Designing a minibinder against an archaeal Toprim domain-containing protein

The target is a Toprim domain-containing protein from Archaea.

Target sequence: MHYQEQGAWTRFGGIPVVVEGTRDERTLRALGFTGPIEKVNRGWDRPRLIAYLHSEYCSRPTPDRSPSVILLMDWDRTGGRIQSSIRERLMAMDCPVDEDLRNVLLRTMKPEGRTVESLWLMPHLLIH

Starting binder sequence: EEEEAIEELLEELEELRRRTRRRRARRRRRGRSGASKYGIDYNSFLSKLISIYSTVLFILIFQ

The two are predicted to dock like this:
Amino acid sequence: MHYQEQGAWTRFGGIPVVVEGTRDERTLRALGFTGPIEKVNRGWDRPRLIAYLHSEYCSRPTPDRSPSVILLMDWDRTGGRIQSSIRERLMAMDCPVDEDLRNVLLRTMKPEGRTVESLWLMPHLLIH
Amino acid sequence: EEEEAIEELLEELEELRRRTRRRRARRRRRGRSGASKYGIDYNSFLSKLISIYSTVLFILIFQ
């Protein structure tokens, strides 16, 4: 279950992970991430999503060089287009983003495992 | 090879965890406050990923 009730204080003190959809959110929670999660697929157009992310996470000062959001779209071709679109729009509004985890996974994960969901599924498949 | 891919993943995740810890350390310059639980949550998440894939690597090497 996704909780937004942490959002009020974590909005001022936490950096969200932005993922594509609900399966990705469930995966992050199963893997132990307890911070804020924002989903791209929520029935909003891109400008509305960008305005929301900026308002929630980028309107307040952050520590020097700290990103305001972590972007983690699937590291396949479709996810890459979404990732680039959001990065460019947020950076144009002076909202720093972190793509480091996605870049690690893109460099190291097999092509058939290039979704956030695979972070949970691949260990189980490899062991079994 | 699966083992080599997982080794590379683990090396990269450990570097990312170190980078994230440096960001948290800079924030602590204002006392112990670490006011953002999110930085702690993300570092713990990276540690969990490292643990899971370390276990997978161990099993693959010693099967």

All structures and effects described here come from computation, and none from experiment.

Round 1. Problem: Y42, in the binder's second helix, rests against target I70 and L101. What does Y42W do? Solution: Predicted affinity is essentially unchanged, so the parent sequence stays. Tryptophan keeps both contacts and also reaches target V17 and F33. This hydrophobic patch seems to have room for a larger ring without rewarding it.

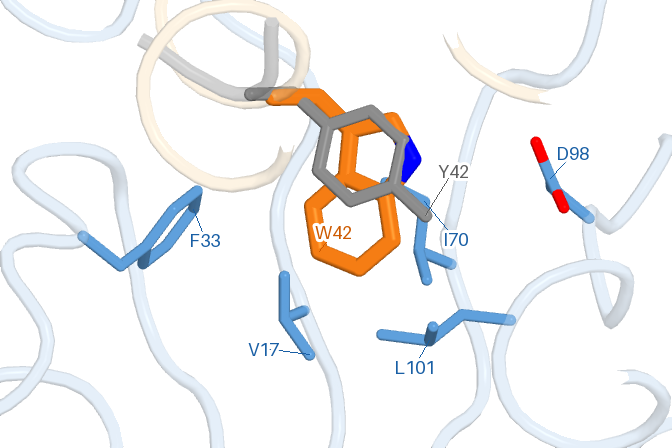
Y42W beside target V17, F33, I70 and L101, with the old side chain gray, the new one orange and target residues blue. Dashes in these pictures mark polar contacts in a single prediction; some don't hold up in repeat predictions, and the text doesn't count them.

Round 2. Problem: Binder loop residue K37 grazes target G13. In the second helix, D41 lies against target F33, T34 and G35, hydrogen-bonding to T34, while I52 touches target P123. How do K37Q, D41L and I52L fare together? Solution: The variant is a far poorer predicted binder, with no reliable placement on the target. Leucine cannot make the side-chain hydrogen bond of D41, a plausible cost, though any of the mutations could contribute.

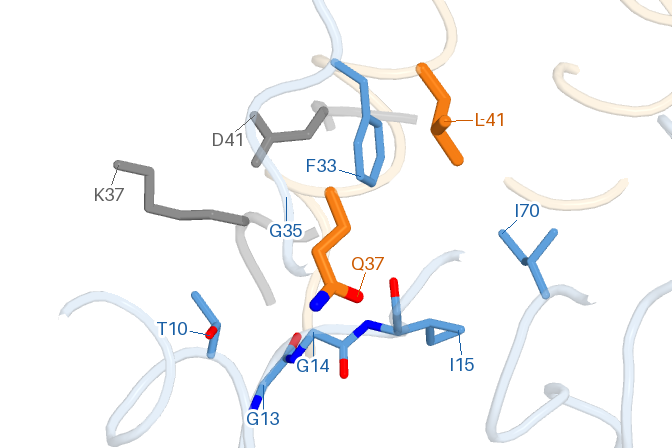
D41L and K37Q, overlaid on the parent's pose, near target G13, F33 and G35.

Round 3. Problem: In the binder's first helix, L16 contacts target D100 and L101, and R23 touches target P67 and forms a salt bridge with D98. What follows from L16V and R23M, combined with Y42G at the target's I70 and L101 patch? Solution: The mutations are predicted to destabilize the complex severely, and no dependable arrangement emerges. Two packing side chains shrink and a charge disappears, so there are several possible causes.

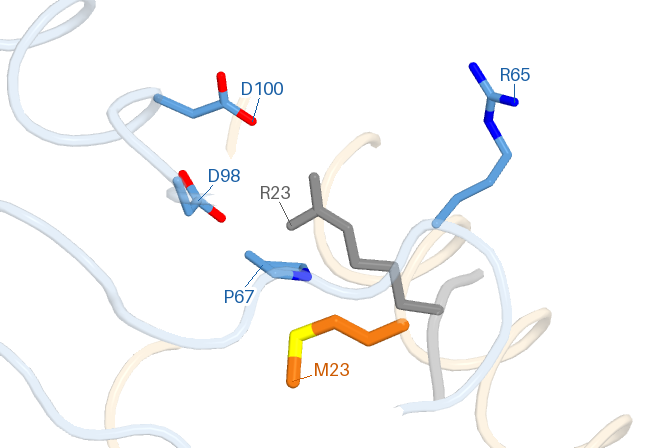
R23M, overlaid on the parent's pose, near target P67, D98 and D100.

Round 4. Problem: One helical turn from binder L16, which sits on target D100 and L101, R19 forms a salt bridge with that same D100. Binder K37 only brushes target G13. What happens with L16Y, R19H and K37M? Solution: Predicted affinity falls sharply, and the binder's position becomes uncertain. Tyrosine may crowd the site, and histidine, being mostly neutral, is a weak substitute for arginine. The effects cannot be separated.

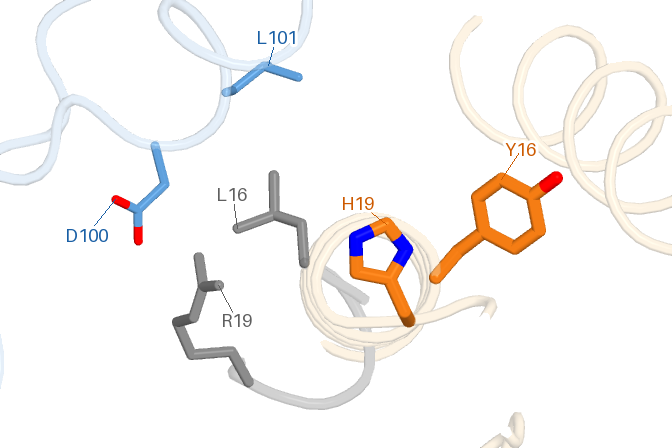
L16Y and R19H, overlaid on the parent's pose, beside target D100 and L101.

Round 5. Problem: What does R19D alone do to a binder whose R19 pairs with target D100? Solution: It is predicted to bind much worse, with no trustworthy pose. The mutation would set one carboxylate against another, probably turning attraction into repulsion.

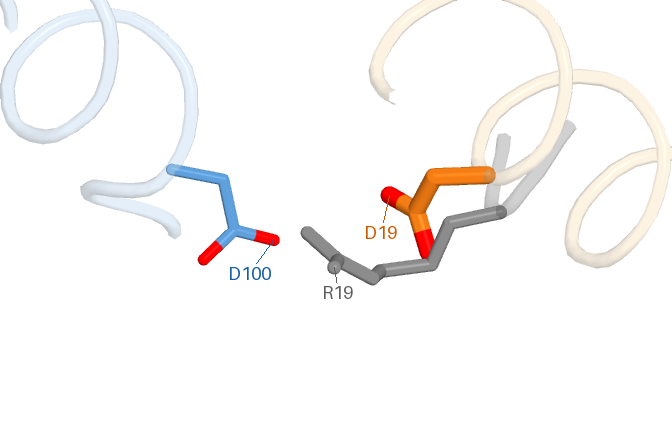
R19D, overlaid on the parent's pose, beside target D100.

Round 6. Problem: Y38, in the loop between the binder's helices, leans on target I15. Can Y38M do the same job? Solution: Predicted affinity drops steeply. Methionine still touches I15 and adds target S66, while binder R27 gains a salt bridge to target D64 and binder D41 loses its packing against target T34. These shifts do not clearly explain so large a loss, though a flexible chain may brace the loop less well than tyrosine.

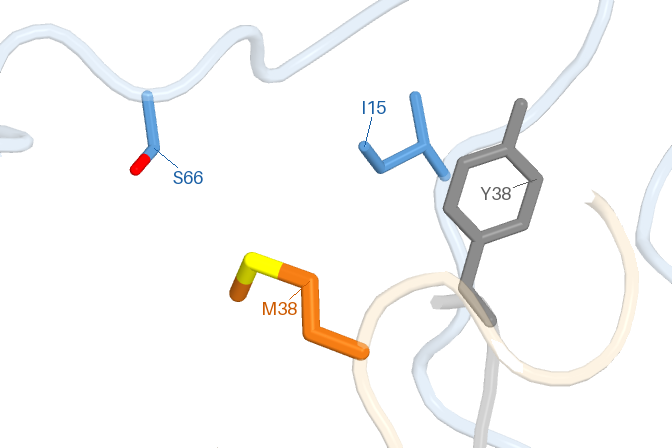
Y38M near target I15 and S66, with the parent overlaid on the new pose.

Round 7. Problem: Binder R23 lies against target P67 and pairs with target D98. What is the effect of R23H by itself? Solution: The result is a much poorer predicted binder that finds no convincing placement. Histidine likely lacks both the reach and the steady positive charge needed to engage D98.

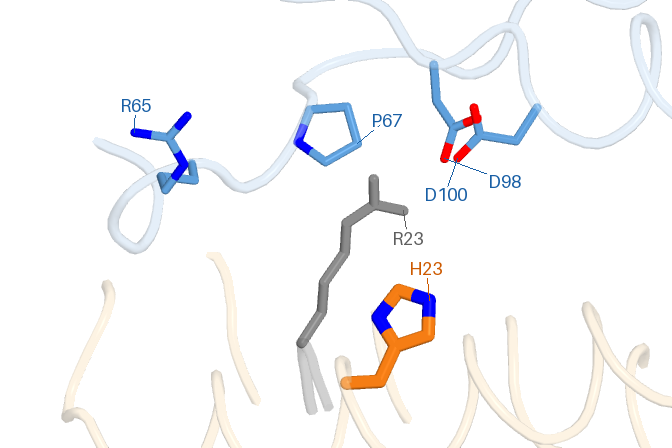
R23H, overlaid on the parent's pose, near target P67 and D98.

Round 8. Problem: Binder D41 sits along the target loop from F33 to G35 and hydrogen-bonds to T34. How does D41F change things? Solution: Predicted affinity falls. Phenylalanine touches only F33, and the binder's R23 loses its salt bridge to target D98, although binder R27 gains one to target D64. The loop appears to prefer a small polar partner to a bulky ring.

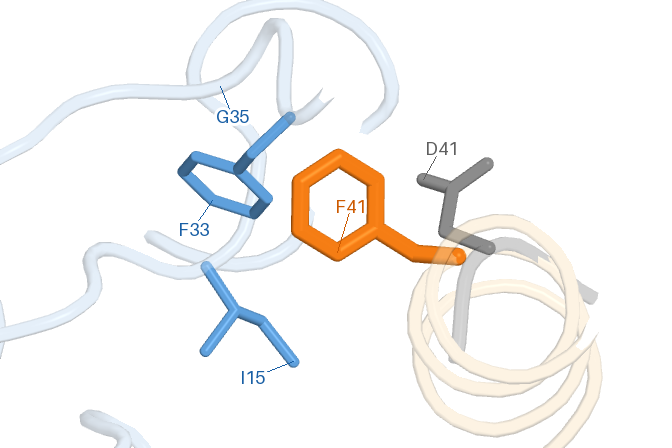
D41F near target I15, F33 and G35, with the parent overlaid on the new pose.

Round 9. Problem: At the salt bridge between binder R19 and target D100, what comes of R19K? Solution: The variant is a better predicted binder and becomes the parent sequence. Lysine keeps the salt bridge, consistent with a need for positive charge here. The contacts do not reveal why it outperforms arginine.

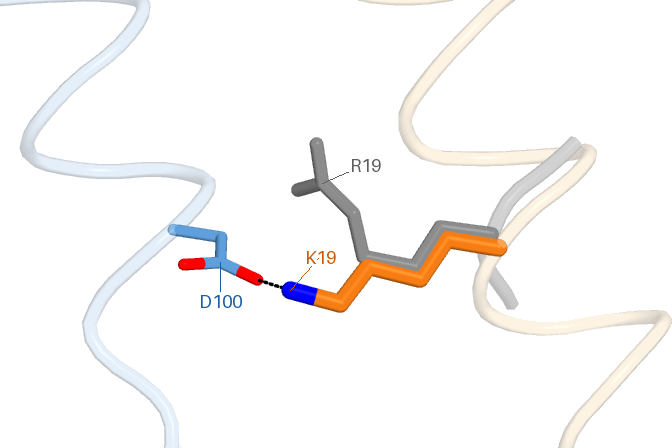
R19K beside target D100.

Round 10. Problem: E2, at the start of the binder's first helix, touches target L126 and lies near the like-charged target E112. What does E2R do? Solution: It is predicted to destabilize the complex greatly, leaving the pose unresolved. Simple electrostatics would suggest the opposite, and the contacts offer no explanation.

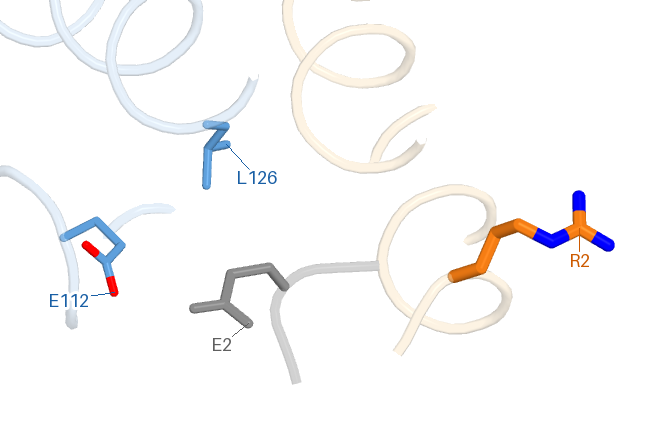
E2R, overlaid on the parent's pose, near target E112 and L126.

Round 11. Problem: Binder K37 skims target F12, G13 and G14, D41 hydrogen-bonds to target T34, and I52 rests on target P123. How do K37N, D41A and I52Y perform? Solution: The variant is predicted to bind far worse and cannot be placed with confidence. Losing the D41 hydrogen bond would fit round 8, but the other two mutations may also matter.

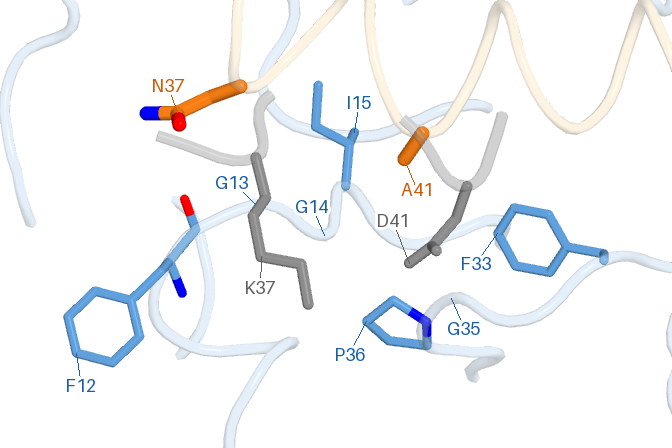
D41A and K37N near target F12, G13, G14, F33 and G35.

Round 12. Problem: Binder I6, in the first helix, lightly touches target L126. In the second, L49 meets target L31, and V56 meets target P123, L126 and I127. What do I6A, L49V and V56L bring? Solution: Predicted affinity plunges, and no reliable pose remains. All three stay nonpolar, so changes in size and shape may upset the fit to the target or between the binder's own helices.

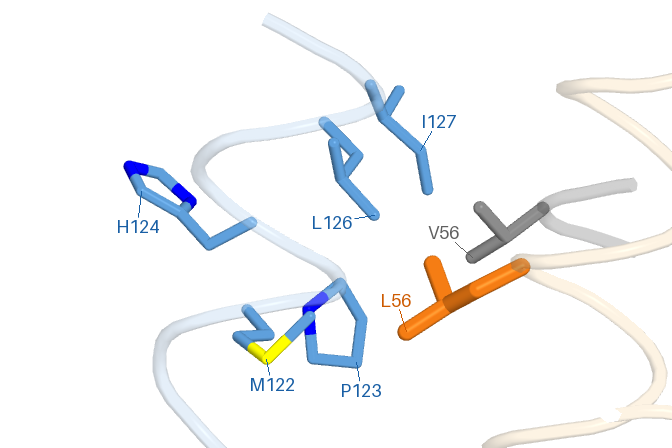
V56L, overlaid on the parent's pose, near target P123, L126 and I127.

Round 13. Problem: In the binder's first helix, R23 engages target P67 and D98, and R30 grazes target D64. Late in the second, I59 touches target I127. What results from R23E, R30W and I59P? Solution: This is a far poorer predicted binder. None of the new residues holds a stable contact with the target. Glutamate may repel D98 and proline may break the helix, though neither is tested alone.

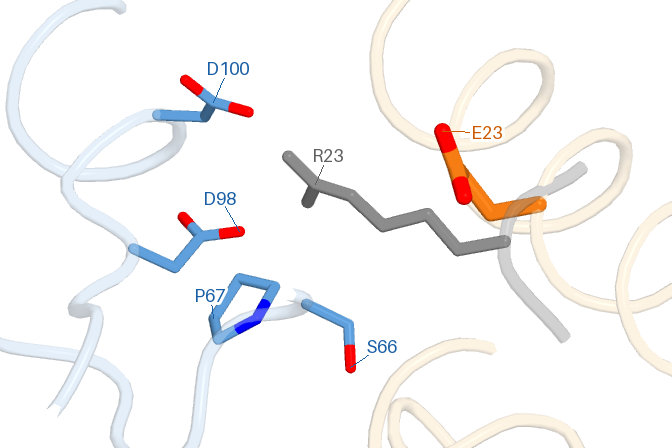
R23E near target S66, P67, D98 and D100.

Round 14. Problem: Binder E2 lies by target E112 and L126, L9 in the same helix contacts target T108, and S51 in the second helix has no lasting target partner. What about E2R, L9A and S51P together? Solution: The complex is predicted to be strongly destabilized, with no credible pose. E2R alone had a similar effect on this parent sequence, so the costs of trimming L9 or putting proline mid-helix remain unknown.

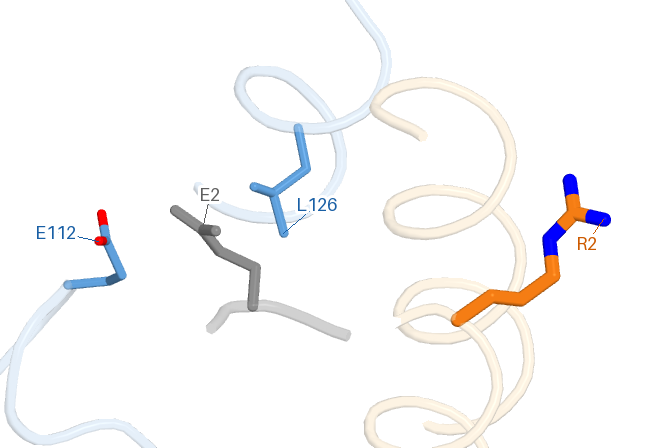
E2R, overlaid on the parent's pose, beside target E112 and L126.

Round 15. Problem: In the binder's first helix, E8 touches target T108 and R30 just reaches target D64. In the second, L46 brushes target L101. How do E8Q, R30L and L46I fare? Solution: Predicted affinity rises, and all three enter the parent sequence. Q8 still touches T108, L30 still grazes D64, and I46 makes no persistent target contact. Binder Y38 gains a hydrogen bond to the backbone of target P67 and binder L49 meets target L101, while binder V56 leaves target L126. A subtle reseating may underlie the gain, which no single mutation can claim.

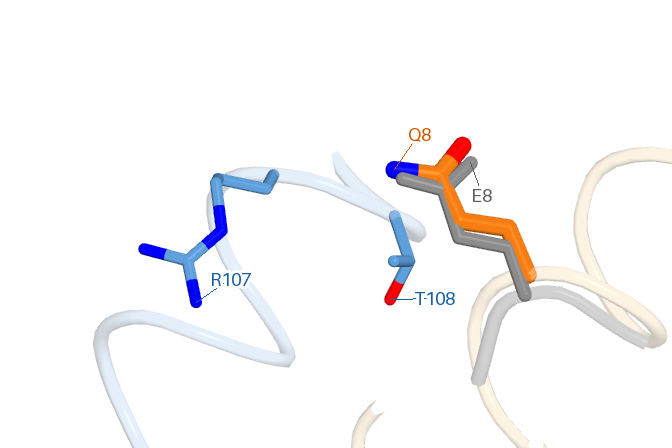
E8Q beside target R107 and T108.

Round 16. Problem: In the binder's first helix, L9 touches target T108, and E12 lies on target V104 and forms a salt bridge with R107. K48, in the second, skims target L31. What do L9V, E12Q and K48M do? Solution: The variant is predicted to bind much worse, and its placement is unreliable. Neutralizing E12 and shortening L9 could both loosen the grip on this target helix, although K48M cannot be ruled out.

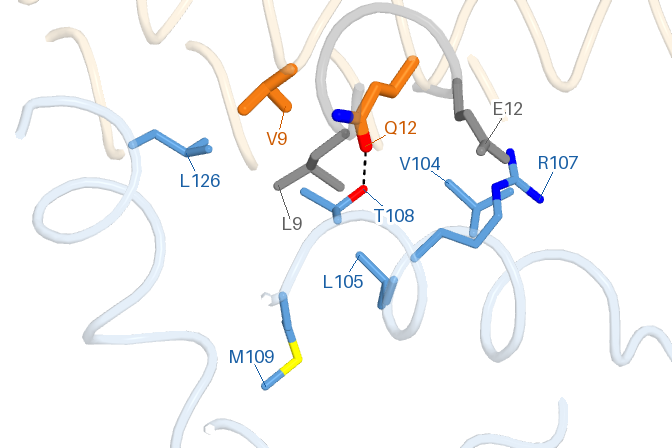
E12Q and L9V near target V104, R107, T108 and M109.

Round 17. Problem: In the current parent sequence, E2 and loop residue R32 have no regular target contacts, and first-helix A5 grazes target T108. What is the effect of E2R, A5R and R32E? Solution: The variant is predicted to bind better and becomes the parent sequence. R2 lies against target L126 and hydrogen-bonds to its backbone. R5 hydrogen-bonds to the backbone of target T108 and forms a salt bridge with E112. E32 touches target P63, despite the nearby negative charge of D64. Binder L30 also settles on P63, while binder L49 loses target L31 and L101. The arginines plausibly anchor the helix tip, but credit belongs to the set. Given round 10, the effect of E2R appears to depend on the surrounding sequence.

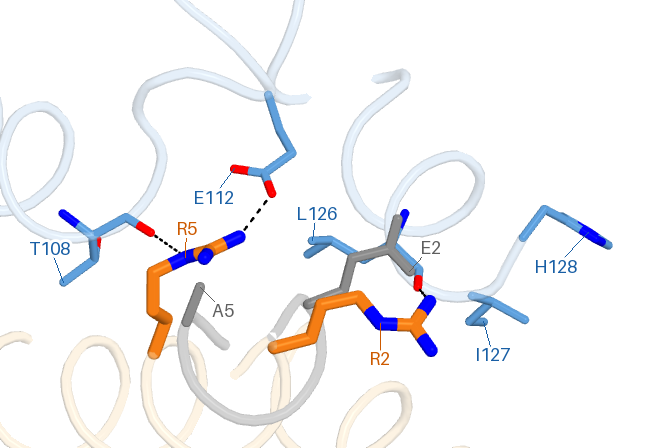
A5R and E2R near target T108, E112 and L126.

Round 18. Problem: Binder L30 now rests on target P63. What happens when L30R restores the original residue? Solution: Predicted affinity holds about level, and L30 is kept. R30 forms a salt bridge with target D64, while both it and binder E32 are out of contact with P63. A charge pair seems a roughly even trade for packing here.

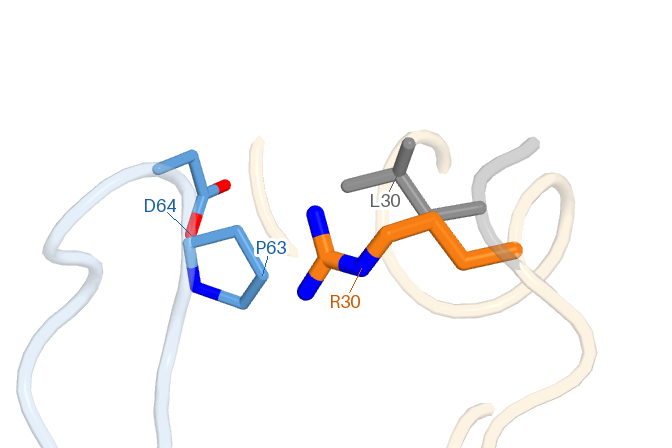
L30R beside target P63 and D64.

Round 19. Problem: Binder R5 engages target T108 and E112, Y38 contacts target I15 and the P67 backbone, and the terminal Q63 has no consistent target partner. How do R5A, Y38F and Q63M fare? Solution: Predicted affinity falls a long way, and the parent sequence stands. A5 only grazes T108, F38 keeps I15 but loses the hydrogen bond, and M63 remains unengaged. Binder R2 takes over the salt bridge to target E112. The lost polar anchors are likely causes, though their shares are unknown.

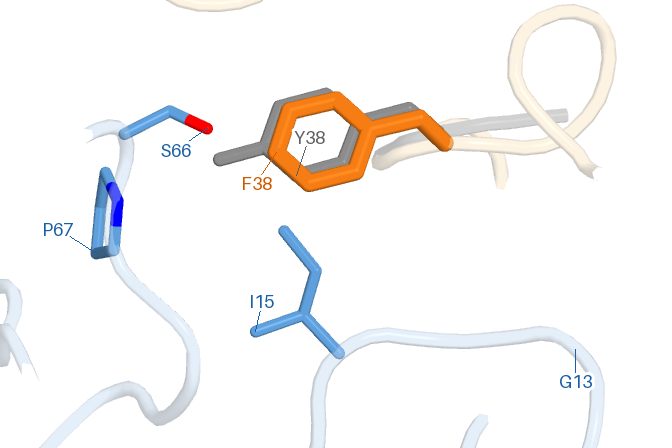
Y38F near target I15, S66 and P67.

The best design comes from round 17 and carries E2R, A5R, E8Q, R19K, R30L, R32E and L46I. It has a confidently modelled interface and is predicted to bind far better than the starting sequence.

Final binder sequence: EREERIEQLLEELEELRRKTRRRRARRRRLGESGASKYGIDYNSFISKLISIYSTVLFILIFQ

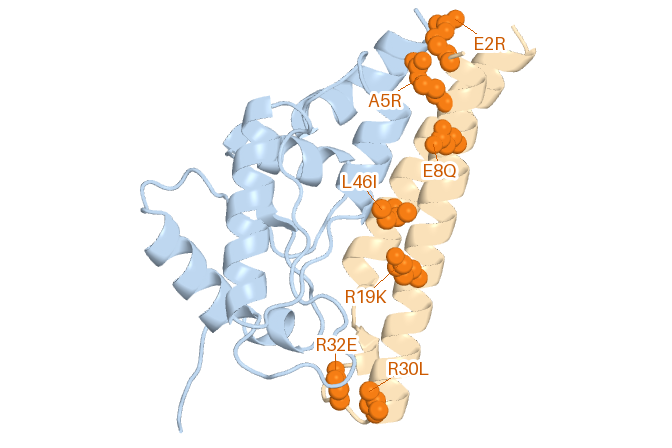
The final complex, with the target pale blue, the binder pale orange and side chains that differ from the start as orange spheres.

The predictions favor positive side chains facing this target's acidic residues: lysine at binder position 19 for D100 and arginine at 23 for D98. They also favor tyrosine at 38, against target I15 and P67, and aspartate at 41, against target T34. Single mutations support these four choices. Binder R2 and R5 near target L126 and E112, and binder E12 opposite target R107, are supported only in combination with other changes.

The modelled packing calls for hydrophobic or aromatic side chains: binder L9 and L16 along the target helix from D100 to M109, Y42 and F45 against the patch of target L28, L31, F33, I70 and L101, and I52, Y53, V56 and I59 along target M122 to I127. Position 42 accepts tyrosine or tryptophan, and position 30 leucine or arginine.

The predictions argue against aspartate at binder position 19, histidine at 23, methionine at 38, phenylalanine at 41, and introducing R2 alone into a sequence like the starting one. Helical prolines and trimmed hydrophobic side chains also deserve caution, although they appear only alongside other mutations.